Substitutions in a minibinder against an endoglucanase

The target is an endoglucanase from Acetivibrio cellulolyticus.

Target sequence: MQTGFNLSIDTVEGNPGSSVVVPVKLSGISKNGISTADFTVTYDATKLEYISGDAGSIVTNPGVNFGINKESDGKLKVLFLDYTMSTGYISTDGVFANLNFNIKSSAAIGSKAEVSISGTPTFGDSTLTPVVAKVTNGAVNLE

Starting binder sequence: DETLYERLMRYRSPEDFEDVSEEELEEALGYLERAIAWLERRLEEGEDLSDEDREFIERGLREFRLLRDRAREVLEYVRRNPGRRRR

Structure prediction before any mutation:
């Protein structure tokens, strides 16, 4: 069991030719919350086609504070900033983003499509003091 | 209840902020300066940023730089006029 602040990507199951949702979660958020986030998700583009990403339930004012965009096949950038200076920090553990993928019909049953954090994620609390995240990567197991 | 953020967005005059302590303004300025630095770092370190990511960052810079300039003006006013918390 890890103490402290964690950024984790779930491992889920899915069938070639269908779609799946891969949750990205935050846990161990301190009383100071989270006011900034910048990280990159990489995913196995030989098996997964990115559809869209939605802010999770813990994200405050997501129409303004949250962005997730594909930079290239297999690479997404996720950004969060509390634009209100004080009232929009994230204070609750839970789902930060939901990643929607199609699983390519050509993907092999029994294989695994990795969904991982690339590089070092950057987080800041409600005073914009850096917060270090421990990372847990995820995947889509093809069944 | 209207936040300092909302009041700075509607900024007209530093005299409208006589009820705000120097400490609150200093804290707000600290936040704004760190947020601007964070956003600037995203542009400097970002390679091949999508148009959407660039606009997210640049919008934040525009808004926070405006708020910072306003907060600095208020703080200077408050420092020049200590004890003027009355109507």
């Amino acid at each position: 069991m890890q103490t402290g602040f964690n950024l984790s990507i779930d491992t889920v199951e899915g069938n070639p030719g269908s779609s799946v949702v891969v949750p990205v979660k935050l846990s161990g958020i301190s009383k100071n919350g989270i006011s900034t986030a910048d990280f990159t998700v990489t995913y196995d583009a030989t098996k997964l086609e990115y559809i869209s990403g939605d802010a999770g339930s813990i994200v405050t004012n997501p129409g303004v504070n949250f962005g997730i965009n594909k930079e290239s096949d297999g690479k997404l950038k996720v950004l969060f900033l509390d634009y209100t200076m004080s009232t929009g920090y994230i204070s609750t553990d839970g789902v930060f983003a939901n990643l929607n993928f199609n699983i390519k019909s050509s993907a092999a049953i029994g294989s695994k499509a990795e969904v991982s954090i690339s590089g070092t994620p950057t987080f800041g609390d409600s005073t914009l003091t850096p917060v270090v995240a421990k990372v847990t990567n995820g995947a889509v197991n093809l069944e | 209840d209207e936040t300092l953020y909302e009041r700075l967005m509607r900024y007209r005059s530093p005299e409208d902020f006589e009820d705000v302590s120097e400490e609150e303004l200093e804290e707000a300025l600290g936040y704004l300066e760190r947020a601007i630095a964070w956003l600037e770092r995203r542009l400097e370190e970002g390679e091949d940023l999508s148009d959407e990511d660039r606009e997210f960052i640049e919008r934040g810079l525009r808004e926070f730089r405006l708020l910072r300039d306003r907060a600095r003006e208020v703080l200077e006013y408050v420092r020049r006029n200590p004890g003027r918390r009355r109507r």

All structures and binding effects described here are computed, and none has been measured.

The first candidate carries E63H in the binder's third helix, where the glutamate only grazes target Y83. The substitution is predicted to be advantageous, and this candidate becomes the current lead. Histidine packs against Y83 and hydrogen-bonds to its backbone, probably helping because its ring offers both a flat surface and a polar group.

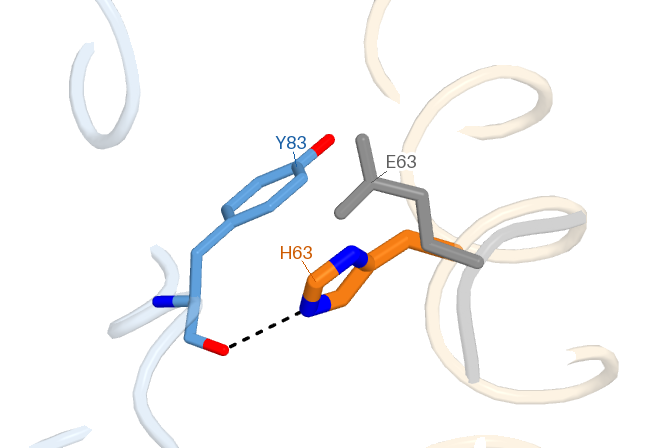
E63H beside target Y83, with the old side chain in gray, the new one in orange and target residues in blue. These views use one predicted model apiece and draw its polar contacts as dashes; the text goes by what most predictions agree on, which may be fewer bonds.

R59L, in the same helix, replaces an arginine that hydrogen-bonds to the backbone of target V64. The modelled interface holds about level, and the lead stays. Leucine packs on V64 instead, so nonpolar contact may make up for the lost bond.

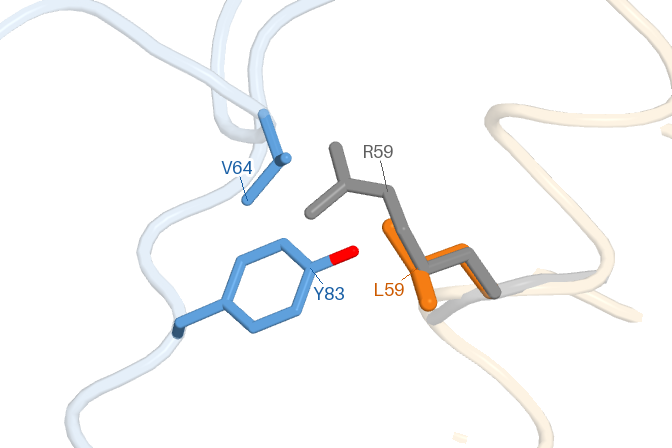
R59L with target V64 and Y83.

The next candidate combines L32F and F56M. Binder L32, in the second helix, rests on target M85, while F56, in the third, lies across target N65, F66, G67, L79, F80 and L81. The pair is predicted to be severely damaging and is dropped. No reliable bound arrangement emerges. A bulkier residue may crowd M85, or flexible methionine may be a poor stand-in for a broad ring, but the effects cannot be separated.

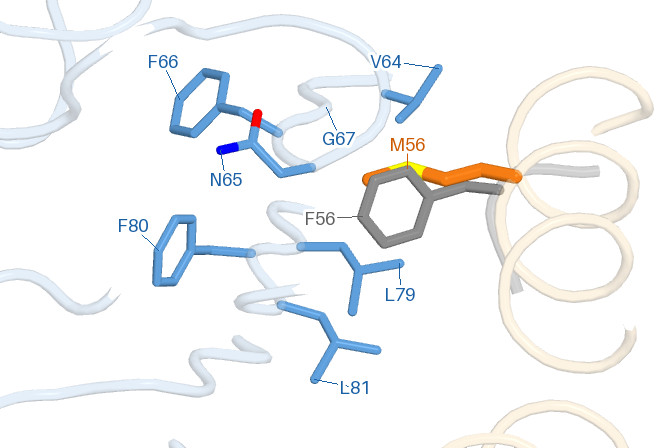
F56M with target V64, N65, F66, G67, L79, F80 and L81.

L39V and D53S come together. Binder L39, in the second helix, packs on target L81. D53, in the third, hydrogen-bonds to target N69 and touches K77 and L79, but lies near the like charge of E71. The modelled interface improves, and both substitutions enter the current lead. Valine keeps the L81 contact, serine hydrogen-bonds to N69 and E71, and binder W38 gains contacts with target T36 and T122. Relief of charge repulsion is a plausible reason, although neither substitution is tested alone.

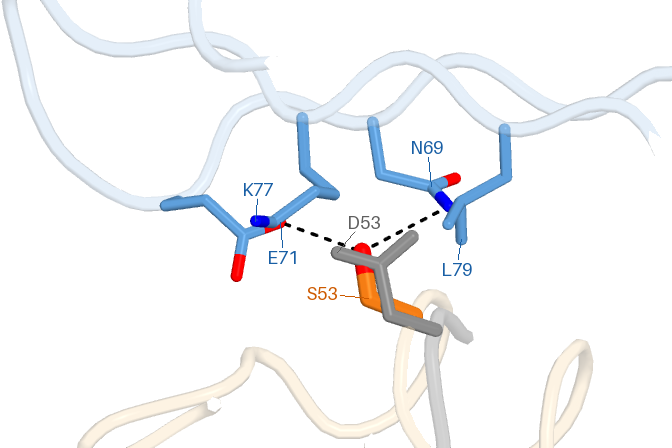
D53S with target N69, E71, K77 and L79.

R42S and R59V remove arginines from the binder. R42, in the second helix, forms a salt bridge with target D38 and a hydrogen bond to T122, while R59 now bonds to both target V64 and Y83. The modelled interface deteriorates, so the lead is unchanged. Serine still hydrogen-bonds to D38 but supplies no charge, and valine hardly reaches Y83. Since leucine was tolerated at 59, the lost salt bridge is a reasonable suspect, though valine may also be too short.

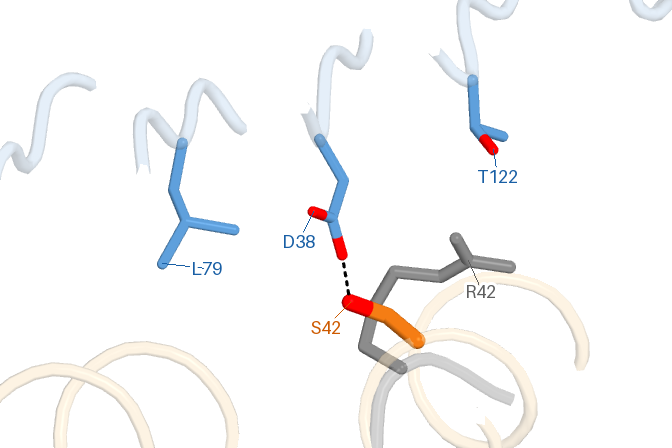
R42S with target D38, L79 and T122.

S13D alters a binder loop residue that has no lasting contact with the target. It is predicted to be tolerated, without displacing the lead. Aspartate makes no steady contact either, which probably explains the lack of effect.

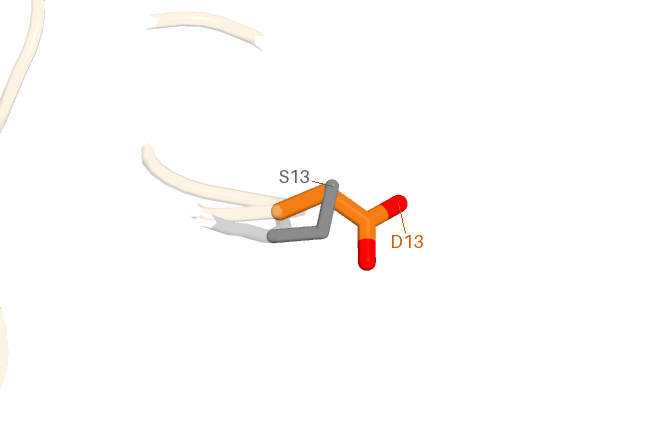
S13D, with no target residue near enough to be drawn.

F64S exchanges a ring in the binder's third helix that packs on target L81 and Y83. This is predicted to be damaging and is not kept. Serine only brushes Y83, while binder V39 loses its contact with L81 and R59 loses its hydrogen bonds. The large ring appears to fill space on which neighboring contacts depend.

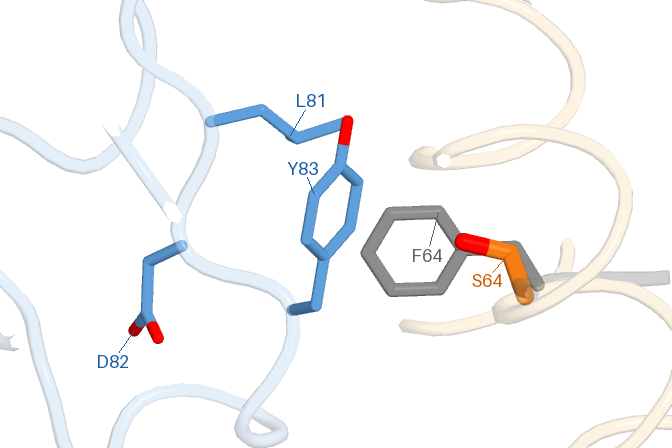
F64S with target L81, D82 and Y83.

In the binder's first helix, Y5L is paired with L8F. Y5 covers target Y83, T84 and M85, and L8 touches M85. With this pair the modelled interface deteriorates, and the lead stands. Leucine at 5 keeps only M85, phenylalanine at 8 finds no steady partner, and binder L32 loses M85. New hydrogen bonds from binder T3 and E6 apparently fail to offset the poorer packing on this target loop.

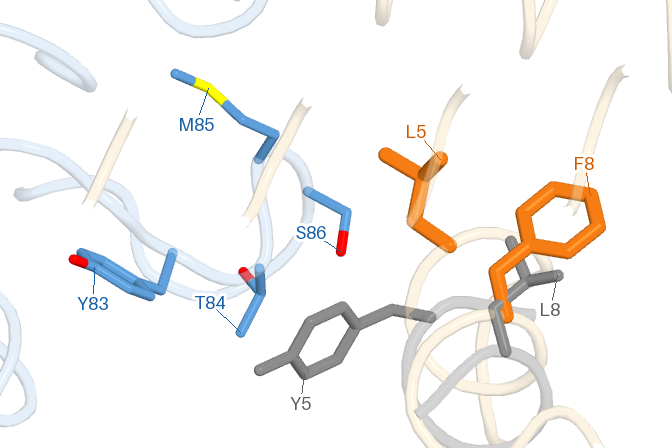
Y5L and L8F with target Y83, T84, M85 and S86.

S53H replaces the binder serine that hydrogen-bonds to target N69 and E71. The prediction is that it is strongly damaging, and serine is retained. Histidine packs on target K77 and L79 but makes neither bond. Taken with the earlier aspartate, this suggests that the site suits a small, uncharged polar group.

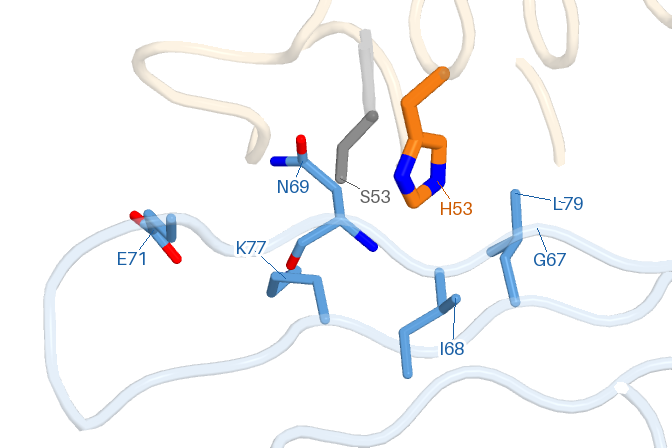
S53H with target G67, I68, N69, E71, K77 and L79.

F56R changes the binder ring lying over target N65, F66, G67, L79 and L81. The modelled interface deteriorates sharply, and the candidate is set aside. No dependable placement of the binder is found, probably because a charged, flexible chain suits this largely nonpolar patch poorly. Here the effect belongs to position 56 alone.

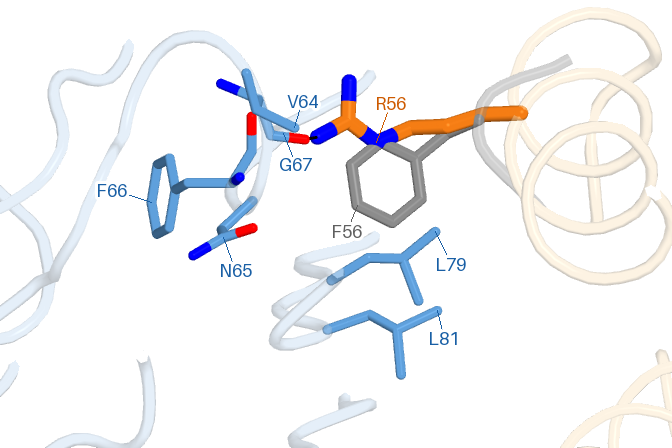
F56R with target V64, N65, F66, G67, L79 and L81.

Another candidate joins I57L and F64Y in the third helix, where binder I57 packs on target L79 and F64 on target L81 and Y83. The pair is predicted to be tolerated, and the lead remains. Leucine preserves the L79 contact, while tyrosine trades the old packing for a hydrogen bond to the backbone of target D82. Unlike serine, it retains a large ring, which may be what matters.

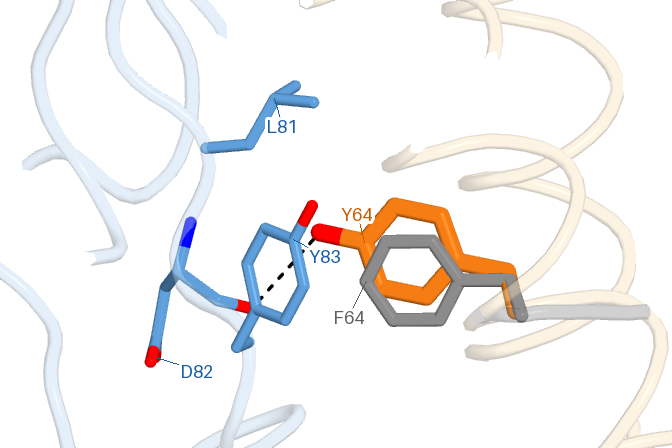
F64Y with target L81, D82 and Y83.

Y31F is combined with H63V. Binder Y31, in the second helix, packs on target M85, S86 and L128 and hydrogen-bonds to the S86 backbone; H63 packs on target Y83 and bonds to its backbone. Predicted to be highly damaging, the pair goes no further. Both new residues still pack against the target, but neither side chain can form a hydrogen bond. The lost backbone bonds are a likely cause, with the share of each unknown.

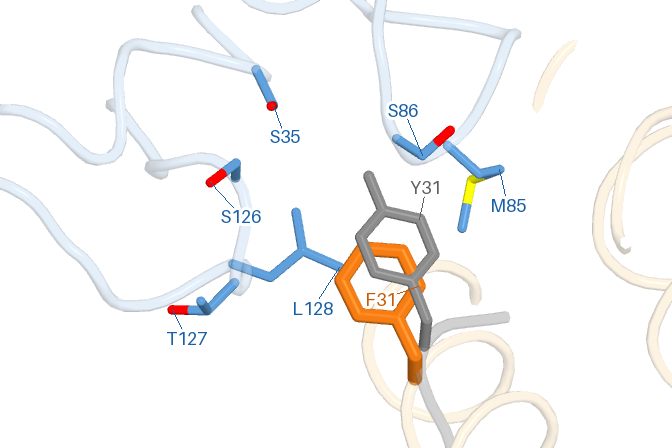
Y31F with target S35, M85, S86, S126, T127 and L128.

Y31K replaces the same tyrosine, this time with L49M in a binder loop, where leucine makes only glancing contact with target E71 and K77. The modelled interface is essentially unchanged, as is the lead. Methionine stays peripheral. Lysine packs on target M85 and L128 and hydrogen-bonds to the backbones of M85 and S126, suggesting that a long hydrogen-bond donor can serve in place of the ring.

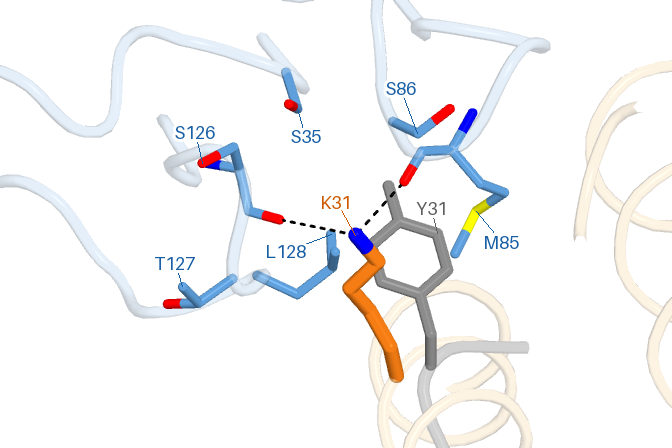
Y31K with target S35, M85, S86, S126, T127 and L128.

A28P and E52P put prolines into the binder's second and third helices. A28 scarcely touches target M85, and E52 packs on target N69. They are predicted to be tolerated but are not adopted. Both prolines keep the previous contacts. Proline often disrupts helices, but may be accommodated if these positions lie near helix starts.

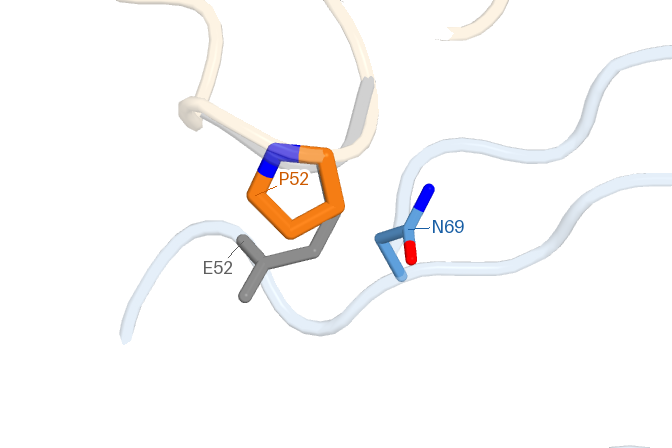
E52P with target N69.

Y31K and F64Y are then tried together, replacing the binder's tyrosine against target M85, S86 and L128 and its phenylalanine against L81 and Y83. The modelled interface neither improves nor deteriorates appreciably, so the lead holds. Lysine again bonds to the target M85 and S126 backbones, and tyrosine bonds to the D82 backbone and packs on M85. The new contacts seem to balance those given up.

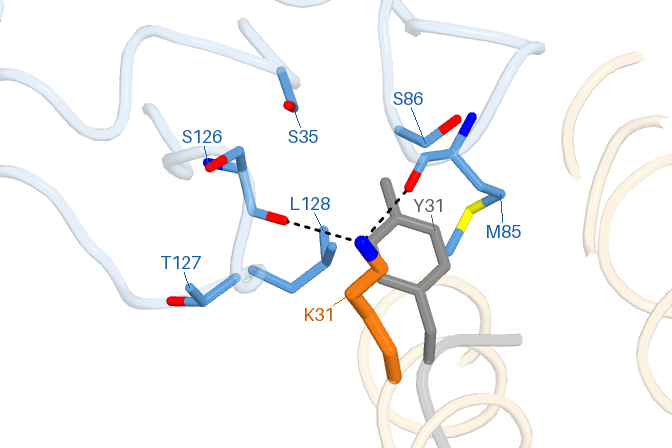
Y31K with target S35, M85, S86, S126, T127 and L128.

R34F, in the binder's second helix, replaces an arginine that hydrogen-bonds to the backbone of target T127 and packs on L128. It is predicted to be severely damaging and is discarded. Phenylalanine keeps the packing but cannot make the bond, which is the likeliest explanation. Binder Y5 and L8 also lose contacts, but they do so in tolerated candidates too.

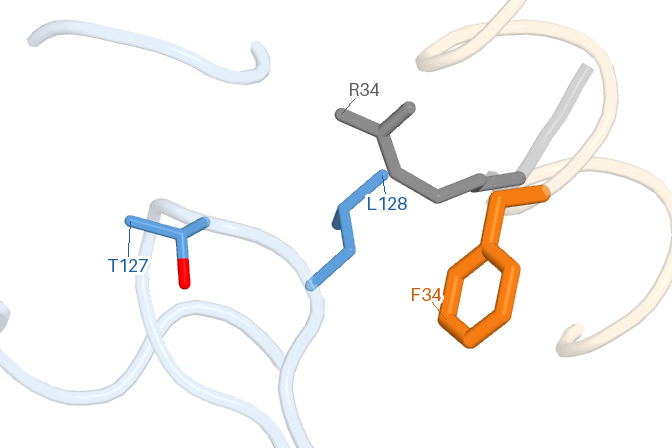
R34F with target T127 and L128.

The best design overall carries E63H, L39V and D53S. Its modelled interface is confidently placed and improves on the starting one.

Final binder sequence: DETLYERLMRYRSPEDFEDVSEEELEEALGYLERAIAWVERRLEEGEDLSDESREFIERGLRHFRLLRDRAREVLEYVRRNPGRRRR

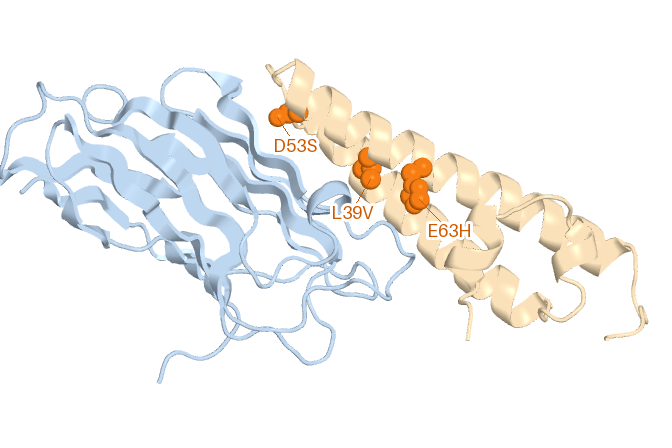
The final complex, with the target in pale blue, the binder in pale orange and side chains that differ from the start as orange spheres.

The predictions favor a binder that covers the nonpolar surface around target L79, L81 and Y83, with phenylalanine at binder position 56 and a large aromatic ring at 64. Binder V39 and I57 add aliphatic packing, Y5, L8 and L32 gather around target M85, and W38 covers target T36 to D38, although W38 is never varied. Around this packing they favor hydrogen bonds to the target backbone: histidine at binder 63 for target Y83, arginine at 34 for T127 and, less certainly, tyrosine or lysine at 31 for the loops bearing M85 and S126. Binder 53 is best served by a small neutral partner for target N69 and E71, and 42 probably by a positive charge facing target D38.

The changes to avoid, on these predictions, are arginine at binder 56, a small residue at 64, a bulky or possibly an acidic one at 53, and purely nonpolar replacements at 34 or at 31 and 63 together. Binder positions 13, 28, 49, 52, 57 and 59 each accept at least one alternative with little predicted effect on binding.